Student: The target is the bacterial very short patch repair endonuclease: MDIISPERRSALMSRVRGKDTKIELEVRHGLHALGFRYRLGGAGLPGRPDIVLPKFRTVVFVHGCFWHGHSCYLYRLPKTRTEFWEAKIDANRQRDARQIAQLRQAGWKVETVWECELRNRSTEERAEVIMALGARIRARETDDHPAEPGP

The starting design is a 74-residue minibinder: MKTFREKVREAAESAEDYEELFMRGLAVVIQRIDEERAENPGMSWEEFRRKAAEIRDESYEVQEEVWEEKQRSR

Modelled complex:
Amino acid sequence: MDIISPERRSALMSRVRGKDTKIELEVRHGLHALGFRYRLGGAGLPGRPDIVLPKFRTVVFVHGCFWHGHSCYLYRLPKTRTEFWEAKIDANRQRDARQIAQLRQAGWKVETVWECELRNRSTEERAEVIMALGARIRARETDDHPAEPGP
Amino acid sequence: MKTFREKVREAAESAEDYEELFMRGLAVVIQRIDEERAENPGMSWEEFRRKAAEIRDESYEVQEEVWEEKQRSR
Repeated sequence: MDIISPERRSALMSRVRGKDTKIELEVRHGLHALGFRYRLGGAGLPGRPDIVLPKFRTVVFVHGCFWHGHSCYLYRLPKTRTEFWEAKIDANRQRDARQIAQLRQAGWKVETVWECELRNRSTEERAEVIMALGARIRARETDDHPAEPGP
Repeated sequence: MKTFREKVREAAESAEDYEELFMRGLAVVIQRIDEERAENPGMSWEEFRRKAAEIRDESYEVQEEVWEEKQRSR
């Protein structure tokens, strides 16, 4: 029987949740290339956002599609034990919504980049995602959010 | 060389509870989906999405098999 250390379990959960360094690093590098300066780790902020841009009072979450309930090519509910997974995913969605509301109430813009927007996409498609994110960061808070890429 | 199903089984067998079992299998799935795209650069997005769904469904099947086996051993 394998015994997983807390560190190995955390790394496994991070990879599954789409917190692997590759997609988060791509977002960070892309924003840097667009001229943004940011801080990593939102310690003390609801949800601990992955990227914090104080100049624009904006936080960015880089979400793993399965755990955050994003219906896309990476995620579909299992065909078995569906009620278990629906309940768990709904709880995660509710927690995300609560944390986003808290951030917005404190004056933060909240942006989300989904794993499926970047994973297995062309260089051009990934660049478009980053450019659109940059535009939303610079936009005033009353602008509508762009449509997400679908399944 | 291990097959995709064997990799999923090995990942799932070391888990202590169902959630961990599922997550370990999902990590293998995501890697296989990445490999499928890289191995088939000419595949249309629609064909890729369909193949990704097949890969996920196969893994879910293996994970349930492993979970049921673990319950019978208790």

How does it sit on the target?

Tutor: All structures and binding effects here are predictions, not measurements. The binder mainly uses its second and third helices. On helix 2, Tyr18, Glu19, Phe22 and Met23 cover a target patch that includes Trp67, Phe84 and Trp85, while Asp34 and Arg37 meet the target loop carrying Arg119 and Asn120. Helix 3, from Trp45 to Glu64, follows another target loop from Tyr73 to Thr80. This design is our first baseline, meaning the best so far.

Student: Does I33V with W45F retain, exceed or fall short of the baseline's binding?

Tutor: It is predicted to fall short. The binder's Trp45 rests against target Tyr73 and Arg121, whereas the smaller phenylalanine keeps only Tyr73. Valine also trims the already faint contacts of binder position 33. Reduced packing is a plausible cause.

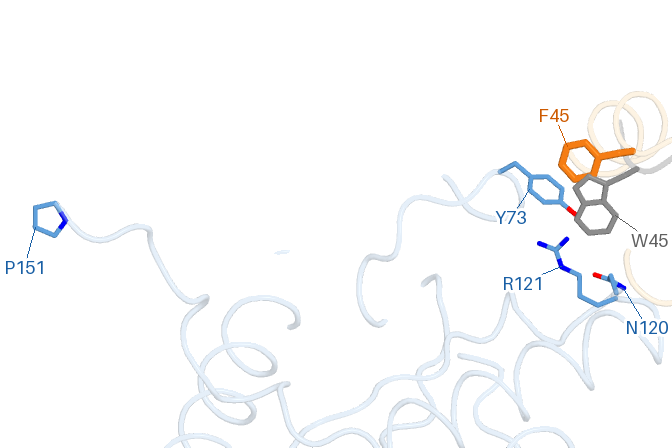
W45F beside target Tyr73, Asn120 and Arg121, with the old side chain gray, the new one orange and target residues blue. Dashes in these pictures mark polar contacts in a single prediction; the text goes by what most predictions agree on, which may be fewer bonds.

Student: Would I33T with R37L bind better or worse?

Tutor: Far worse, by prediction, with no reliable placement on the target. The binder's Arg37 hydrogen-bonds to the backbone of target Asn120, which a leucine side chain cannot do. Threonine also makes binder position 33 more polar near target Tyr73 and Leu74. Either could contribute.

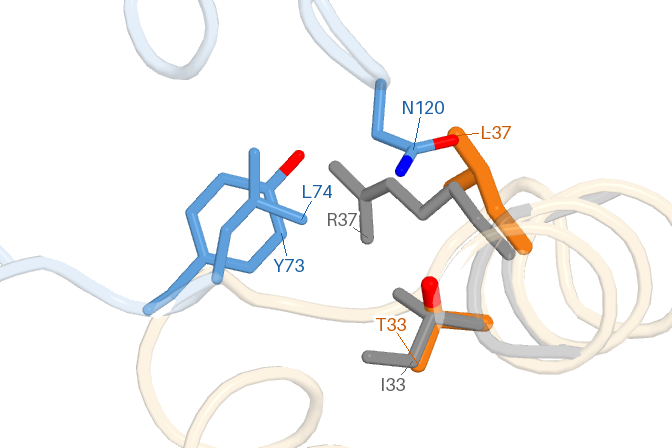
R37L and I33T laid onto the baseline's pose, near target Tyr73, Leu74 and Asn120.

Student: What would you expect from E20D with W45D?

Tutor: Expect weaker binding. Shortening the binder's Glu20 removes its salt bridge to target Arg9. At binder position 45, aspartate loses target Tyr73 and only grazes Arg121, probably because a small acid cannot replace a broad ring.

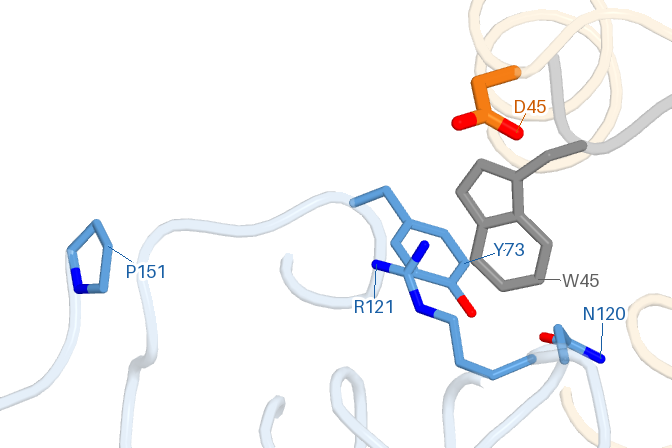
W45D with target Tyr73, Asn120 and Arg121.

Student: Does Y18W with A52W hold the target more firmly?

Tutor: No, much less firmly in the model, which finds no convincing bound arrangement. The binder's Tyr18 fits against target Arg81, Phe84 and Trp85, and its Ala52 just reaches target Tyr73. Two bulkier side chains may crowd these sites.

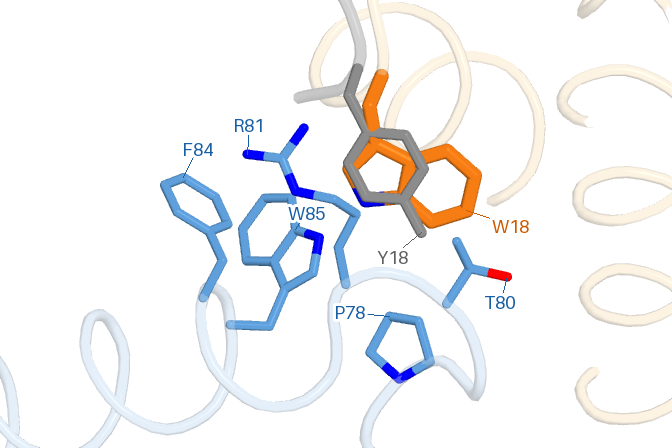
Y18W among target Arg81, Phe84 and Trp85.

Student: Is D34F with R49A predicted to be an improvement?

Tutor: No, a large step backward, and its placement is uncertain. The binder's Asp34 forms a salt bridge with target Arg119 and a hydrogen bond with Asn120, and phenylalanine can supply neither. Alanine also lacks the reach that takes binder Arg49 to target Tyr73 and Pro151.

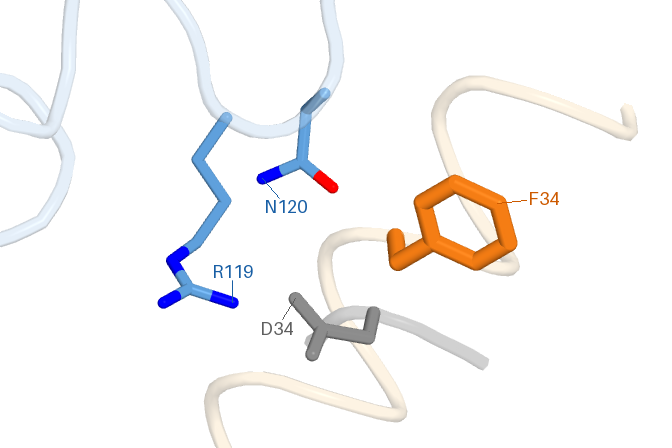
D34F next to target Arg119 and Asn120.

Student: How does Y18R with I33V compare with the baseline?

Tutor: It retains about the same predicted binding. Binder Arg18 gives up target Phe84 and Trp85 but hydrogen-bonds to the backbone of target Arg81, despite their like charges. The binder's Val33 stays marginal, its Glu19 loses a salt bridge to target Lys88, and its Glu19 and Met23 pick up target Trp85. Gains and losses may cancel, and the baseline stays.

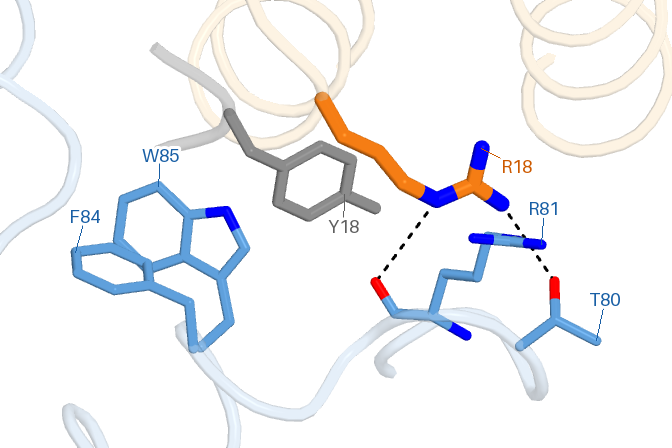
Y18R with target Arg81, Phe84 and Trp85.

Student: If I ordered W45Q with R56E, would it bind better or worse?

Tutor: Predicted binding drops sharply, and no dependable complex emerges. Glutamine removes the binder's ring against target Tyr73 and Arg121. Glutamate might seem to suit nearby target Arg76, but it cannot donate the hydrogen bond that binder Arg56 gives to the backbone of target Tyr73.

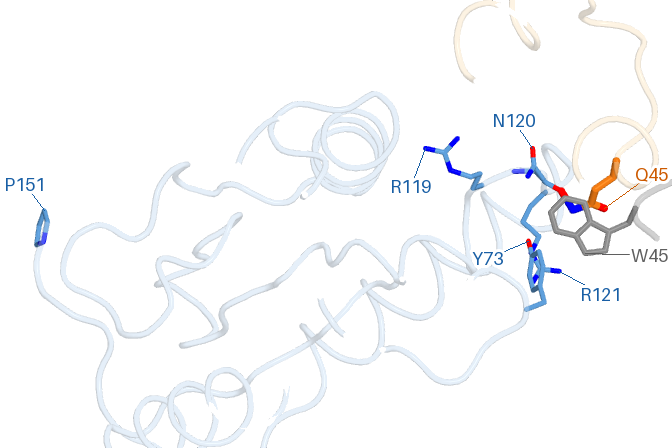
W45Q near target Tyr73, Asn120 and Arg121.

Student: What should M23Q with A52R do?

Tutor: Expect much weaker binding, with no clear docking position. The binder's Met23 lies against target Met13, Val16 and Trp67, a nonpolar patch that may suit glutamine poorly. A long, charged arginine near target Tyr73 could also be responsible.

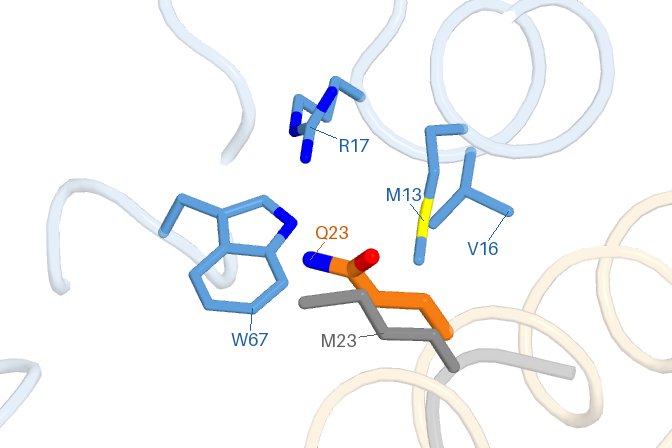
M23Q among target Met13, Val16, Arg17 and Trp67.

Student: Does M23A with E36V leave the target more firmly bound?

Tutor: Yes, more firmly, as modelled. Binder Ala23 contacts target Val16 and Arg17, leaving Met13 and Trp67. The binder's Phe22 now meets target Trp67, and its Asp57 forms a salt bridge with target Arg76. A smaller side chain may let the helices settle better. Binder position 36 has no lasting target contact before or after, though an indirect effect is possible. Both mutations enter the baseline.

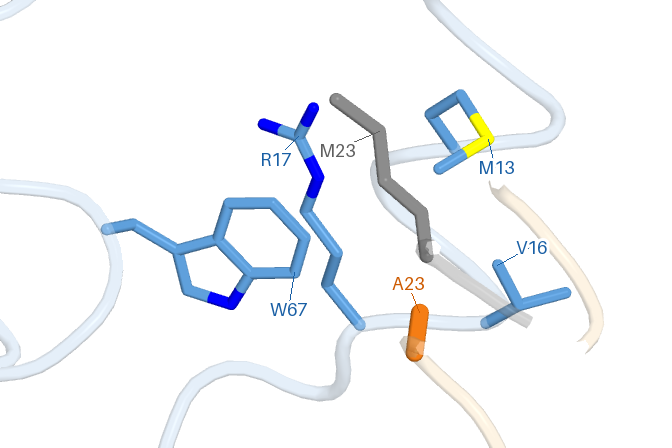
M23A among target Met13, Val16, Arg17 and Trp67.

Student: Does E19K with E20D improve on that baseline?

Tutor: No, it is a predicted step backward. The binder's Glu19 pairs with target Lys88, so lysine puts a like charge where there was attraction, although it reaches target Trp67. Binder position 20 only skims the target with either acid, making the charge reversal the likelier cause.

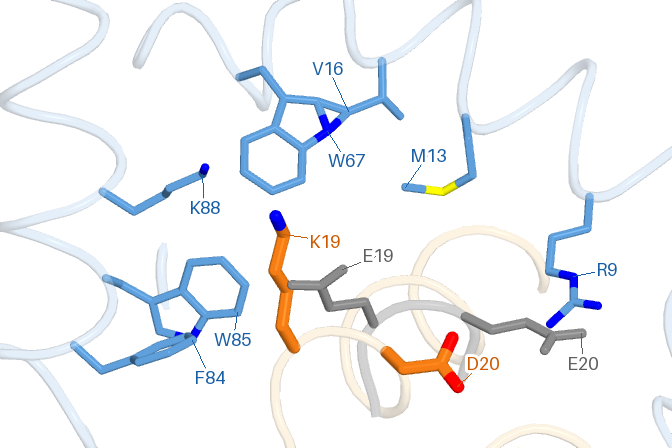
E19K and E20D with target Arg9, Trp67 and Lys88.

Student: Does E19D with E64L match, exceed or fall short of the baseline?

Tutor: It falls short in the prediction. Binder Asp19 keeps the charge but loses the salt bridge to target Lys88, presumably for lack of reach. Binder Leu64 still touches target Thr80, but loses glutamate's hydrogen bond to it and a salt bridge to target Arg81.

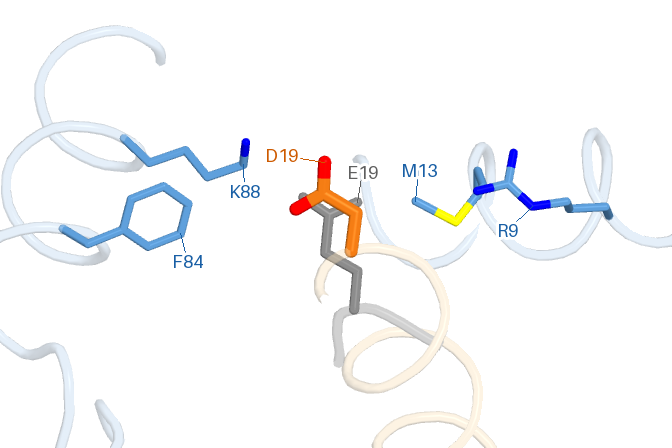
E19D near target Met13, Phe84 and Lys88.

Student: Is R56H with E64D a better or worse candidate to order?

Tutor: Better, as predicted binding improves. Binder His56 lies against target Leu74 and Arg76, giving up a backbone hydrogen bond. Being mostly neutral, it may ease repulsion from that arginine. Binder Asp64 keeps the hydrogen bond to target Thr80 without the bridge to Arg81, and the binder's Ile33 and Ala52 settle against target Tyr73. Both mutations carry forward.

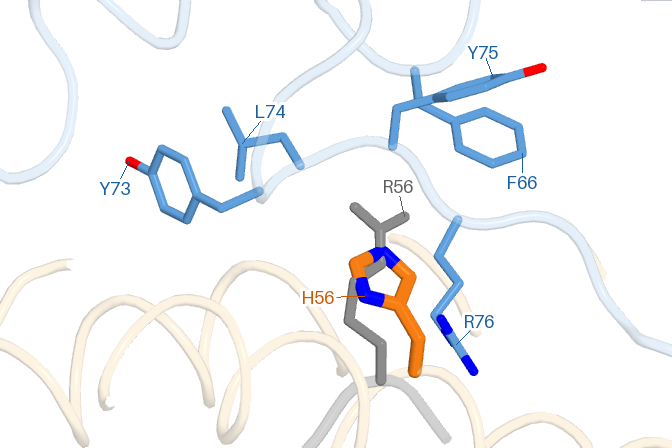
R56H beside target Tyr73, Leu74 and Arg76.

Student: What would you expect if D34L and A53Y were added?

Tutor: Expect far weaker binding. Binder Leu34 still touches target Arg119 and Asn120, but the salt bridge and hydrogen bond are gone. Binder Tyr53 adds contact with target Tyr73, which apparently fails to compensate, and its bulk may carry a cost of its own.

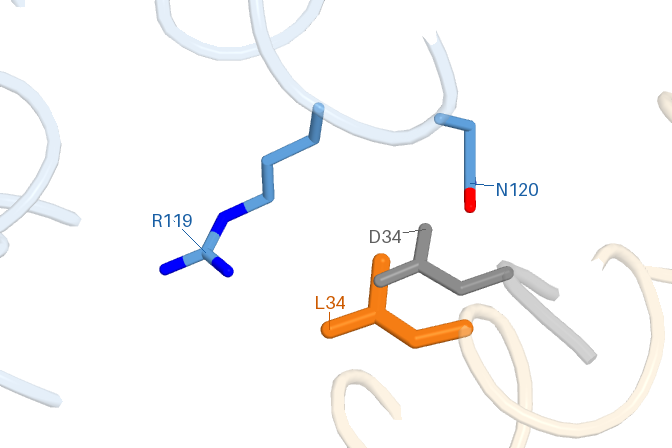
D34L next to target Arg119 and Asn120.

Student: Would D34N with R37P grip more firmly than the baseline?

Tutor: No, far less firmly by prediction, and the bound geometry is unresolved. Asparagine resembles the binder's Asp34 in shape but lacks the charge to pair with target Arg119. Proline replaces a side chain resting on target Asn120 and may also distort helix 2.

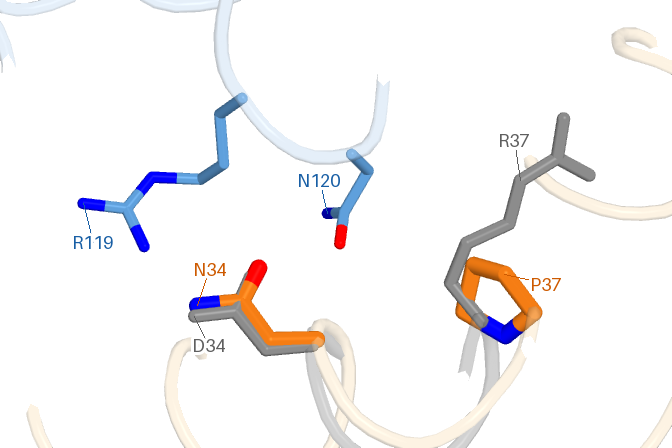
D34N and R37P laid onto the baseline's pose, beside target Arg119 and Asn120.

Student: Is F22G with Q71E predicted to improve on the baseline?

Tutor: Yes, an improvement, and both mutations are kept. The contacts do not readily explain it. The binder's Phe22 nestles among target Phe66, Trp67, Pro78 and Trp85, while glycine only brushes Trp85. Removing the ring may let its neighbors sit closer, since binder Tyr18 and Glu19 both gain target Phe84. Binder position 71 makes no steady contact either way, although its new charge might complement this basic surface.

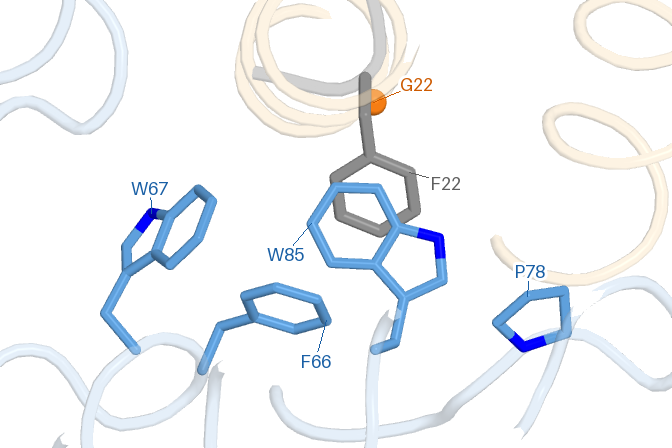
F22G among target Phe66, Trp67, Pro78 and Trp85.

Student: Does E19M with Y60W retain, exceed or fall short of that binding?

Tutor: It roughly retains it in the model, so the baseline stands. The binder's Glu19 now bridges to target Arg9, Arg17 and Lys88. Methionine forfeits those bridges but lies against target Trp67, Phe84 and Trp85. Binder Trp60 keeps tyrosine's hydrogen bond to the backbone of target Arg76 and adds contact with Phe66 and Trp85. Extra packing may offset the lost charge pairs.

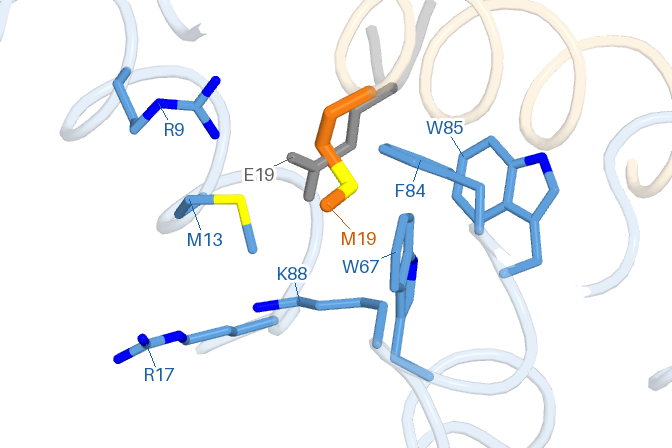
E19M with target Arg9, Arg17, Trp67 and Lys88.

Student: Would W45F with D57G bind better or worse?

Tutor: Far worse, the prediction says. Binder Phe45 keeps target Tyr73 and Arg121 but loses Pro151. Glycine removes the salt bridge from binder Asp57 to target Arg76 and may loosen helix 3, which could explain a larger drop than in the earlier design containing W45F.

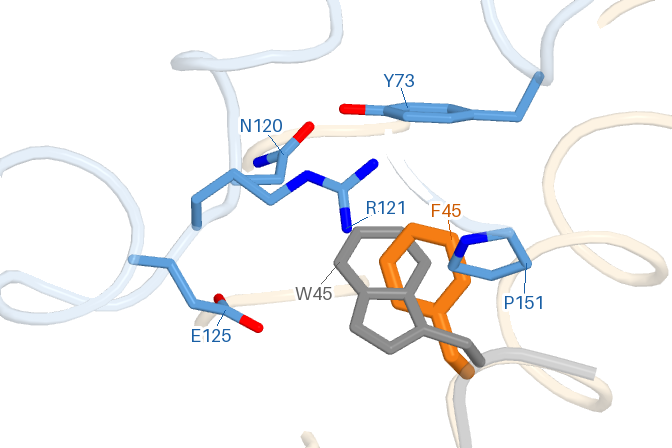
W45F with target Tyr73, Arg121 and Pro151.

Student: What do you expect of R24N with F48S?

Tutor: Expect much weaker binding, without a trustworthy pose. The binder's Arg24 leans on target Val16, and its Phe48 on target Tyr73. Shorter polar side chains probably surrender both contacts, and losing the phenylalanine might also unsettle the binder's fold.

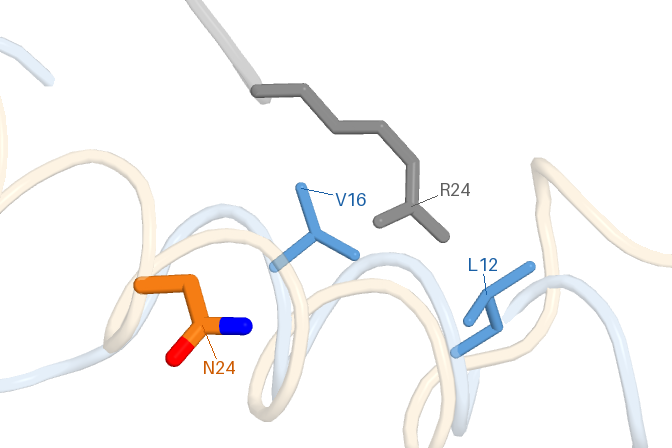
R24N laid onto the baseline's pose, near target Leu12 and Val16.

Student: Is the target held more firmly with D34Y and D57K?

Tutor: No, far less firmly in the model, which cannot place this design with confidence. The binder's Asp34 and Asp57 pair with target Arg119 and Arg76, respectively. Tyrosine removes one negative charge and lysine reverses the other, probably weakening the hold of both helices.

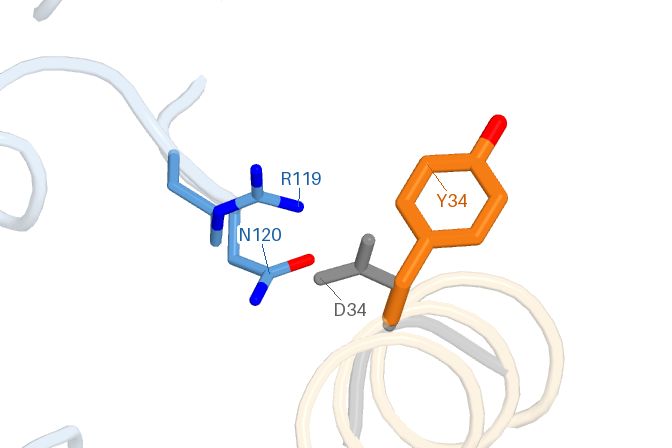
D34Y laid onto the baseline's pose, beside target Arg119 and Asn120.

Student: Which design is best overall?

Tutor: The one carrying F22G, M23A, E36V, R56H, E64D and Q71E. It is predicted to bind far better than the start, with a confidently modelled interface. Its sequence is: MKTFREKVREAAESAEDYEELGARGLAVVIQRIDEVRAENPGMSWEEFRRKAAEIHDESYEVQDEVWEEKERSR

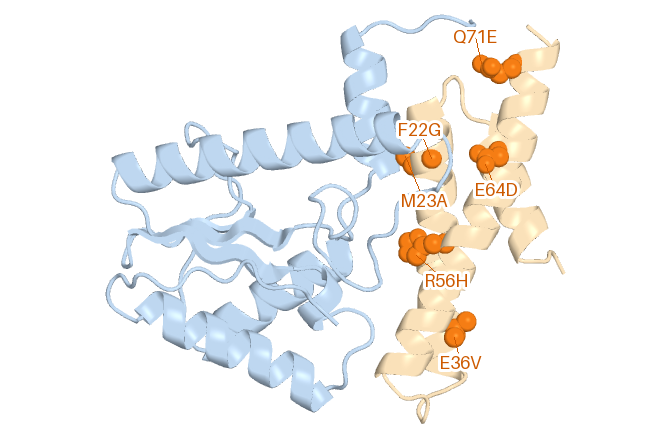
The whole final complex, with the target pale blue, the binder pale orange and side chains that differ from the start as orange spheres.

Student: What does this target want from a binder?

Tutor: The predictions favor acids facing its basic residues: binder Asp34 at target Arg119, Asp57 at target Arg76, and the longer Glu19 at target Arg9, Arg17 and Lys88. Every design replacing binder Asp34 fares far worse, whereas methionine at 19 is tolerated alongside Y60W.

They also favor aromatic packing, with binder Trp45 and Phe48 on target Tyr73, and Tyr60 on target Leu77 and Pro78. Binder Tyr18 covers target Phe84 and Trp85, though arginine there is tolerated in one design. Small residues suit binder positions 22 and 23, while histidine at 56, beside target Arg76, works together with an aspartate at 64 that hydrogen-bonds to target Thr80.

Because the mutations come in pairs, these individual preferences are inferences. With that caution, the predictions argue against removing the binder's acids at 34 and 57, placing lysine opposite the target's positive charges, shrinking the rings at 45 and 48, adding bulk at 52, or putting proline into helix 2.